The target is an odorant binding protein from the bed bug, Cimex lectularius.

Target sequence: MKALLVFAVLVATSYAAEQEVLSLEYSKAVLGELRKCKAQFPSITEEDYRSLITDKKLPTTRDQECFAKCYATERGYYKGPGNLDLVKLKTNNAEKYKIPENLRTANEIDDVCVKKAKSVTDDCKTVTTFYVCRATTAREKGFKFAKYHPDATV

Starting minibinder: HEGETLEELAQRAERLSRREQREMRALIRFYEMMLRMLRQQLQENLEEGDPAYAAENAELREMIQMALDAIQILQDALANDNNYSFFR

Predicted complex (target, then binder):
Amino acid sequence: MKALLVFAVLVATSYAAEQEVLSLEYSKAVLGELRKCKAQFPSITEEDYRSLITDKKLPTTRDQECFAKCYATERGYYKGPGNLDLVKLKTNNAEKYKIPENLRTANEIDDVCVKKAKSVTDDCKTVTTFYVCRATTAREKGFKFAKYHPDATV
Amino acid sequence: HEGETLEELAQRAERLSRREQREMRALIRFYEMMLRMLRQQLQENLEEGDPAYAAENAELREMIQMALDAIQILQDALANDNNYSFFR
């Protein structure tokens, strides 16, 4: 019984693999940029906005896709249809991830997903394809994206 | 996954997310069953009141805590599952 429970706790910890936490300053900057973009899309409800930025849903409307493009533009890595700035994305990853394995994996995911987005001709779908690719690739690799600082207001 | 459309990619992301959530919920149910069994055994030992159970009861209390910790870890993981972490 005890050996089975020790193994079970180890299995449980694999689902709670250490998730890095964004700094308060970085979290506030990101959330401010998200609110700036939300203001440009009044059709996006507060409920949908919160679900999108807390990773509970994928973009499902044109406005939600273009909200994502607005954010990528504010972050400085959207450069046009099919064109995402991988250097800027990797610079951002170095601010998010301090554990070397996490930084390496985050950069690998962005390498794959920038390439996936290159064939996309639509501006808003360029960014949405990149983000959905990141989510799918991360899940396949067991990678946990950093979370907002708990003191940052969503 | 070459040639996968945005919609197909999104559906795969949702399937992977739902599968992982089902796995975590199934594990929680398993640990809840084990917790009930351990608490029942501890309660029976205490009702007998025999001091000879003291070492077994200490072990049962440790195992109960391990099951509670596993459940808490999984519940937190379900609450914070960032399947679509687009904006960070």

All structures and binding effects described here were computed, and none was measured.

Step 1, Ala10Met + Ala13Tyr + Ala79Pro, left predicted binding about the same. On the binder's first helix, Met10 reached the target's Leu58 and Val132, which alanine had only grazed. Tyr13 kept its contact with target Thr136, added Leu58 and Ala135, and hydrogen-bonded to Arg139. Pro79, in the second helix, made no lasting contact. Proline's cost to a helix may have offset the additions, and the starting sequence remained the working design.

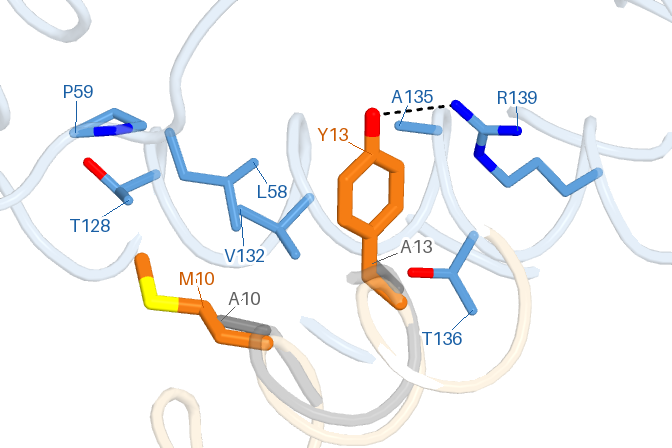
Ala13Tyr and Ala10Met near target Leu58, Val132, Thr136 and Arg139, with old side chains gray, new ones orange and target residues blue. Throughout, dashed lines are the polar contacts of just the one model drawn; the description keeps to bonds found in a majority of the models.

Step 2 tried Glu20Asp + Phe86Arg, with no real predicted change. The shorter Asp20 kept the salt bridge to target Arg139 but lost Tyr15. In the binder's tail, Arg86 gave up phenylalanine's contacts with target Leu58, Pro59 and Tyr131 for a salt bridge to Asp55, apparently an even trade.

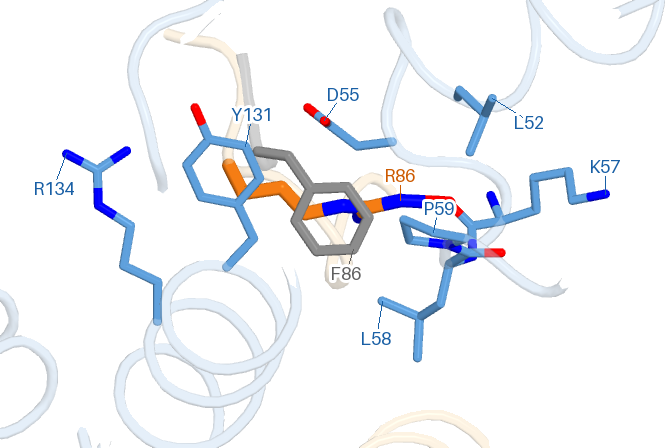
Phe86Arg among target Asp55, Leu58, Pro59 and Tyr131.

Leu38Lys + Asn82Pro + Asn83Phe gave a predicted loss in step 3. The binder's Leu38 had rested against target Met1, and both asparagines lay near target Asp55 at the start of the tail. The edited binder could not be placed reliably, so its contacts cannot explain the result.

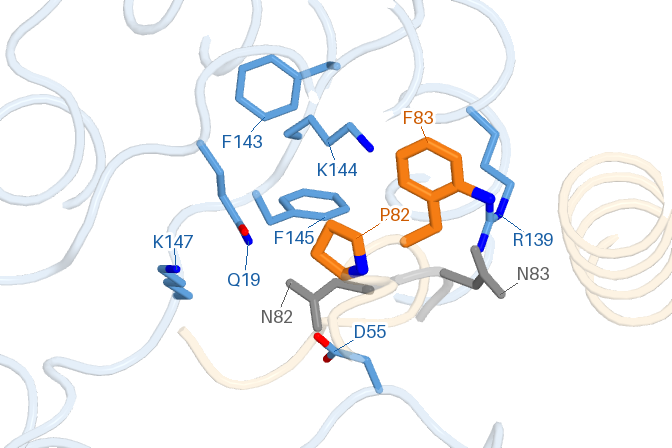
Asn83Phe and Asn82Pro near target Asp55, Arg139 and Phe145.

In step 4, Ala10Met + Ser17Tyr produced a predicted gain and became the working design. Methionine's long, flexible side chain covered the nonpolar patch of target Leu58, Pro59 and Val132, while Tyr17 lay against target Arg139 as serine had. Better burial of that patch is a plausible reason, but Met10 had brought no net gain with different partners in step 1, so neither edit can take sole credit.

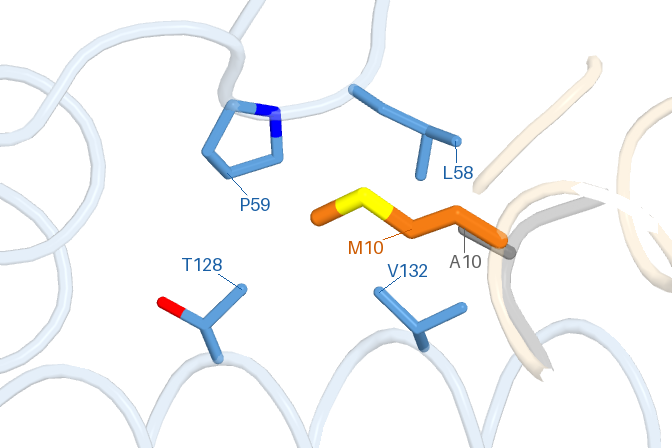
Ala10Met beside target Leu58, Pro59 and Val132.

Step 5, Leu74His + Phe86Leu, was neutral in the predictions. His74, on the second helix, stayed against target Ala12 but lost Tyr15. Leu86 retained target Leu58, Pro59 and Tyr131 while dropping Val132 and a backbone hydrogen bond to Arg134. That patch seemed not to require an aromatic ring. Neither edit was kept.

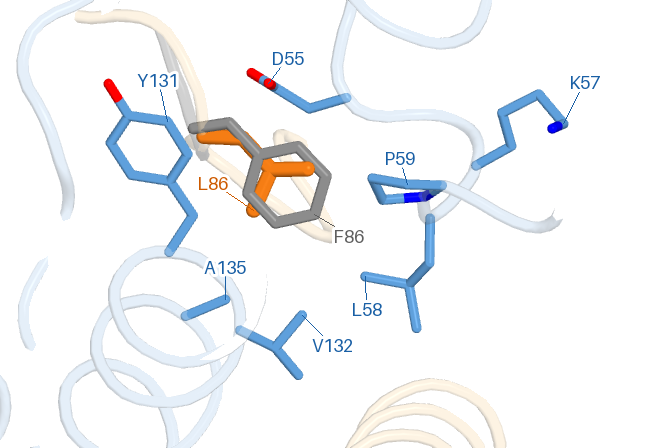
Phe86Leu near target Leu58, Pro59, Tyr131 and Val132.

Glu23Asp + Phe87Gly + Arg88Ile, in step 6, also made little predicted difference. Asp23 lost the hydrogen bond to target Tyr15, and Ile88 lost the salt bridge to target Asp55. Gly87 vacated a hydrophobic pocket lined by the target's Leu34, Leu52, Ile53, Phe67, Ala68, Tyr71 and Tyr131. The binder's neighboring Phe86 moved in against Phe67 and Ala68, which may explain why so drastic a change was tolerated.

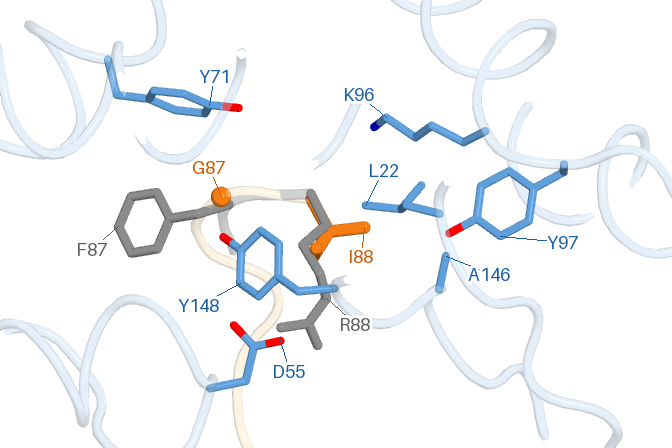
Arg88Ile and Phe87Gly near target Asp55, Tyr71, Lys96 and Tyr148.

A predicted loss followed Glu4Asn + Leu38Phe + Leu74Lys in step 7. Near the binder's N-terminus, uncharged Asn4 could not keep the salt bridge to target Lys116. Phe38 moved from target Met1 to Leu4 and Phe7, and Lys74 left target Ala12 and Tyr15 for Ser14. These shifts suggest that the helices sat differently on the target's nonpolar N-terminal segment, which may suit a bulkier or charged partner poorly.

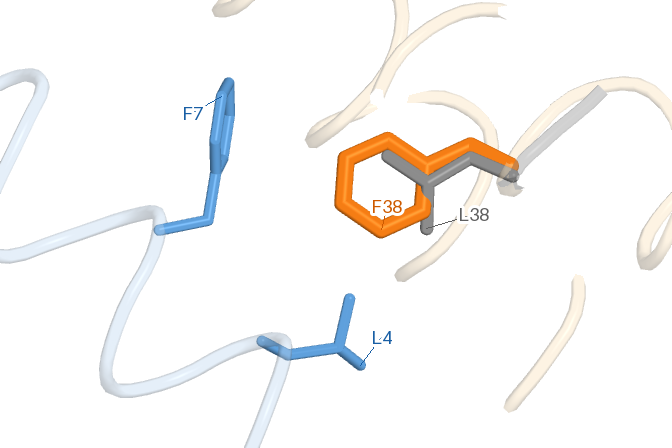
Leu38Phe beside target Leu4 and Phe7, with the old binder laid onto the new pose.

Step 8 combined Glu20Arg + Leu38Phe + Phe87Pro, for a predicted loss. Arg20 replaced the salt bridge to target Arg139 with a close meeting of positive charges. Phe38 touched target Met1 and Leu5, while Pro87 gave up most of the pocket and the binder's Phe86 shifted toward it. Since step 6 had tolerated losing the Phe87 ring, charge repulsion or proline's rigid backbone are likelier suspects than the missing ring alone.

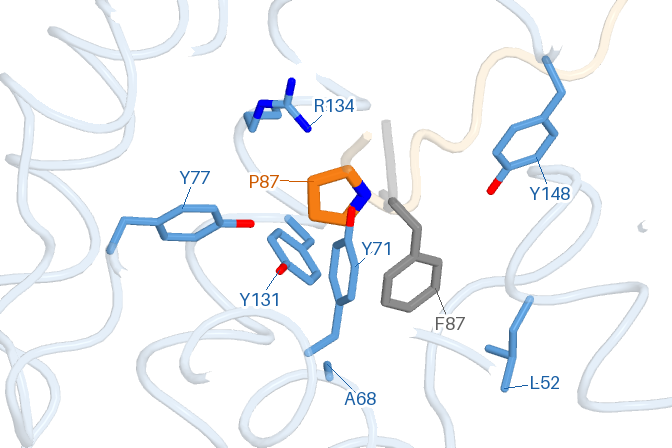
Phe87Pro near target Leu52, Tyr71, Tyr131 and Arg134.

With Tyr17Asn + Ala67Val + Phe87Leu, step 9 brought a predicted loss. Asn17 hydrogen-bonded to target Arg139, and Val67 on the second helix made firmer contact with target Leu5. Leu87 kept the target's Ile53, Tyr71 and Tyr131 but no longer reached Leu34, Leu52, Phe67 or Ala68. Leucine may have underfilled the pocket without leaving room for a neighbor to compensate, though the other edits could also be responsible.

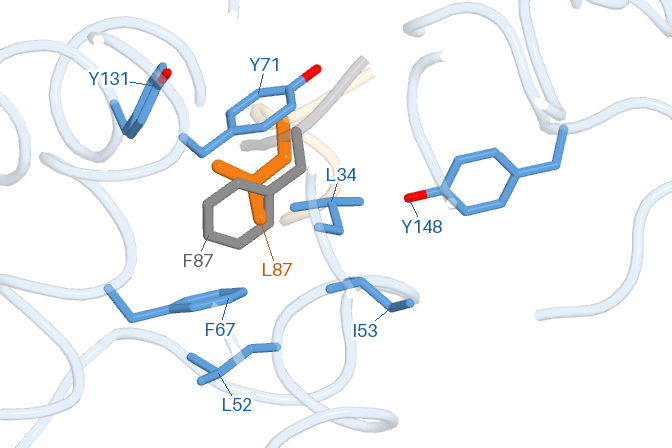
Phe87Leu among target Leu34, Ile53, Phe67, Tyr71 and Tyr131.

Predicted binding held roughly level in step 10, Tyr17Arg + Glu20Gln + Asn82Asp. Arg17 lay along target Arg139 as tyrosine had, and Gln20 replaced its salt bridge to that residue with hydrogen bonds. Asp82 lost hydrogen bonds to target Lys56 and Arg139. Position 20 thus seemed able to manage without a negative charge while a polar link remained. The working design was unchanged.

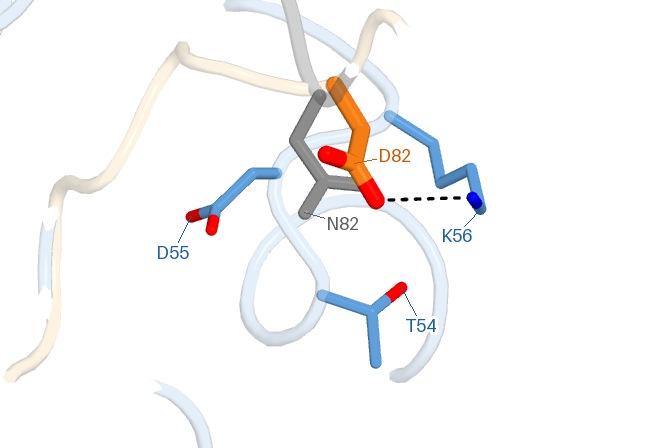
Asn82Asp near target Thr54, Asp55 and Lys56.

Step 11, Leu9Ile + Tyr17Ala + Asn83Asp, ended in a predicted loss. On the first helix, Ile9 kept target Val132 but exchanged Cys133 and Thr136 for Lys116. Ala17 still touched target Arg139, and Asp83 preserved the backbone hydrogen bonds to target Asp55 and Arg139. Isoleucine branches closer to the backbone than leucine and may have fitted less well, while alanine offered Arg139 much less surface than tyrosine.

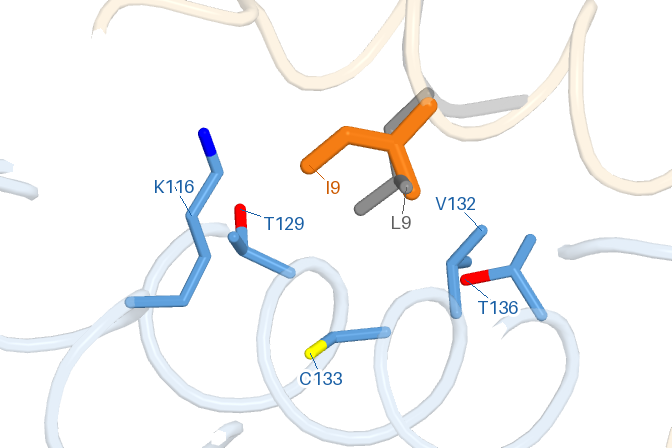
Leu9Ile near target Lys116, Val132, Cys133 and Thr136.

Leu27Ile + Met37Ser made no appreciable predicted difference in step 12. Ile27 met target Tyr15 just as leucine had, and Ser37 gave up only a glancing contact with target Met1. These first-helix edits apparently disturbed little, and they were not carried forward.

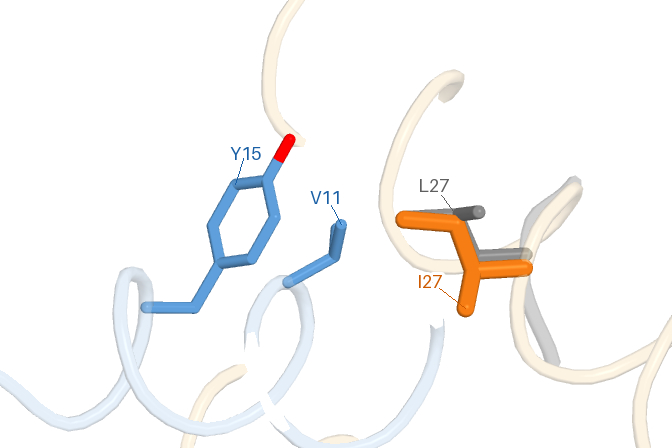
Leu27Ile beside target Val11 and Tyr15.

In step 13, Tyr31Leu + Ser85Gly + Phe86Leu delivered a large predicted gain and became the working design. Leu31 stayed on target Ala8 but shed tyrosine's contact with Leu5 and its hydrogen bonds to the target backbone. The binder's nearby Leu27 now settled against target Ala8, Val11 and Ala12, suggesting that the smaller side chain let the helices fit more closely.

In the tail, Gly85 exchanged a contact with target Phe145 for a backbone hydrogen bond to Asp55, perhaps helped by glycine's flexibility. Leu86 reproduced phenylalanine's contacts. Phe86Leu had been part of a neutral change in step 5, which points toward the other edits or the combination without settling the matter.

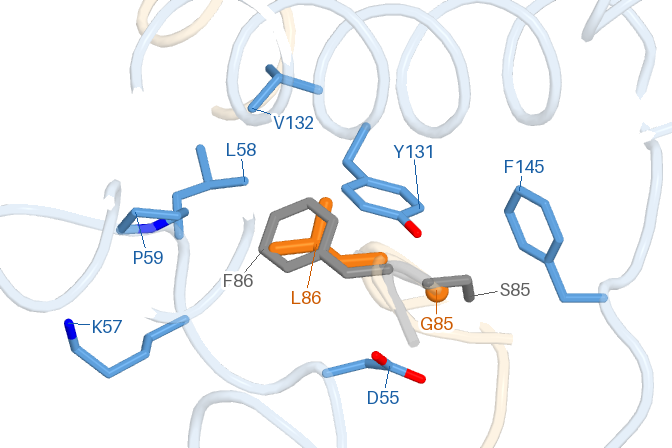
Phe86Leu and Ser85Gly near target Asp55, Leu58, Tyr131 and Phe145.

Step 14 introduced Leu9Val + Met66Lys + Tyr84Asn, and the predicted loss was large. Val9 kept only target Val132, losing Cys133 and Thr136 as isoleucine had. On the second helix, Lys66 largely abandoned the nonpolar target Val6 and Val9. Asn84 hydrogen-bonded to target Asp55 and Lys57 but lost the ring's contact with Lys56. Removing hydrophobic surface from several parts of the interface at once probably outweighed the new polar bonds.

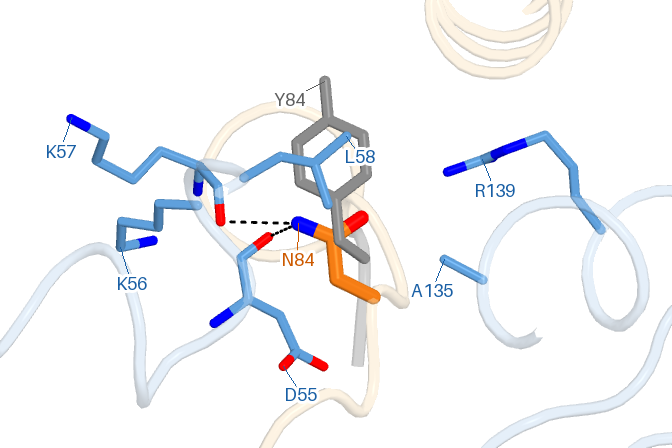
Tyr84Asn beside target Asp55, Lys56, Lys57 and Leu58.

Asp81Ile + Leu86Lys registered a predicted loss in step 15. Ile81, at the end of the second helix, only brushed target Arg139. Lys86 still lay along target Leu58, Pro59 and Tyr131 and hydrogen-bonded to the Lys57 backbone, but lost Val132 and the bond to Arg134. Its charge may have been uncomfortable in this nonpolar patch. Arginine, tolerated in step 2, had instead turned away to pair with target Asp55.

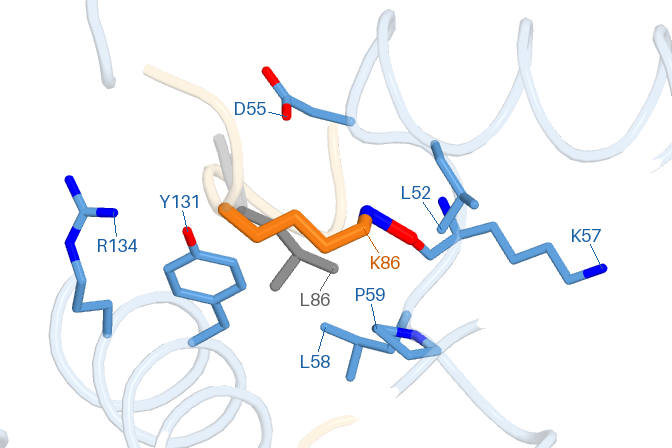
Leu86Lys among target Asp55, Lys57, Leu58, Pro59 and Tyr131.

The result of step 16, Leu31Val + Ala67Val, was a predicted loss. Val31 hardly reached target Ala8. Val67 again pressed on target Leu5, while the binder's Met34 and Leu38 lost target Met1 and its Met63 lost target Lys2. Valine may have been too short at 31 or too bulky at 67, and it favors helices less than either residue it replaced.

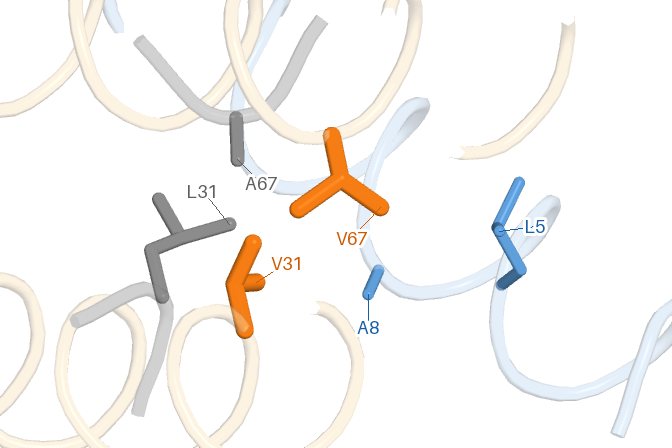
Leu31Val and Ala67Val beside target Leu5 and Ala8.

Step 17, Leu74Phe + Asp81Leu + Asn82Trp, led to a large predicted loss. Phe74 added target Val11 to its contacts with Ala12 and Tyr15, the Leu81 backbone hydrogen-bonded to target Arg139, and Trp82 leaned on target Lys56. However, the binder's Leu27 lost the contacts with target Ala8, Val11 and Ala12 that had appeared in step 13. The larger ring at 74 may have crowded it out.

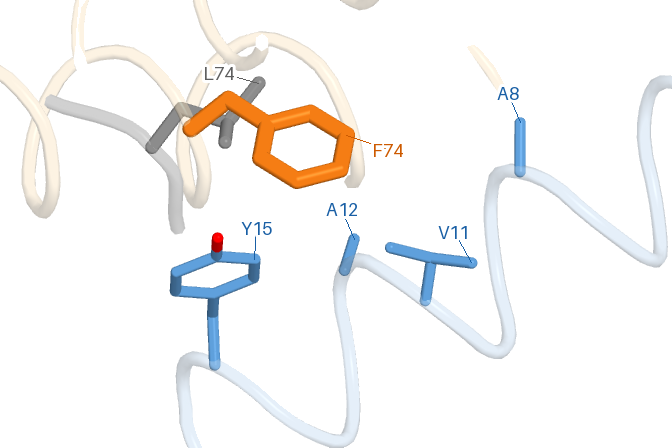
Leu74Phe near target Ala8, Val11, Ala12 and Tyr15.

Met34Ala + Glu59Leu gave a predicted loss in step 18. The binder's Met34 had covered target Met1, Leu4 and Leu5, a surface that alanine could scarcely reach. Leu59, on the second helix, could not replace glutamate's salt bridge to target Lys2. Both edits plausibly loosened the hold on the target's N-terminus.

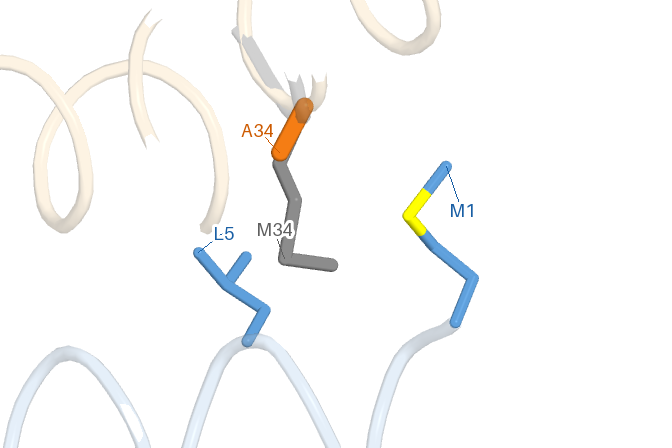
Met34Ala near target Met1 and Leu5, with the old binder laid onto the new pose.

The best design overall came from step 13 and carried Ala10Met + Ser17Tyr + Tyr31Leu + Ser85Gly + Phe86Leu. It showed a large predicted gain over the start, with a confidently modelled interface.

Final sequence: HEGETLEELMQRAERLYRREQREMRALIRFLEMMLRMLRQQLQENLEEGDPAYAAENAELREMIQMALDAIQILQDALANDNNYGLFR

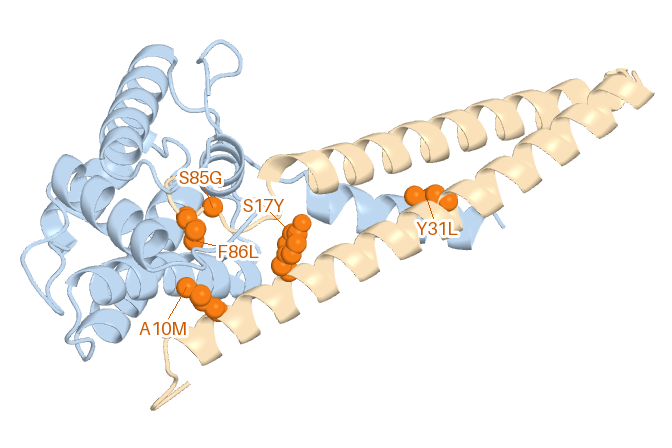
The final complex, with the target pale blue, the binder pale orange and side chains that differ from the start shown as orange spheres.

For this target, the predictions favor a binder that holds the N-terminal segment with well-fitted nonpolar side chains: leucine at binder positions 27, 31, 38 and 74, methionine at 34, 63 and 66, and a small alanine at 67. Around target Val132, they favor the binder's Leu9 over isoleucine or valine, with Met10 reaching toward target Leu58 and Pro59. Beside target Arg139, they favor a large side chain at 17 and an acidic or neutral polar one at 20. The binder's Glu4 and Glu59 supply partners for target Lys116 and Lys2.

In the tail, the predictions favor Tyr84, a flexible Gly85 bonding to target Asp55, Leu86 on the nonpolar patch, and Phe87 in the pocket, although a neighboring ring appeared able to stand in for it. They disfavor lysine against nonpolar surfaces, arginine at 20, phenylalanine at 38 or 74, shortened side chains at 31 or 34, and greasy replacements at 81 and 82. Because every step combined edits, these preferences are inferences from groups of changes.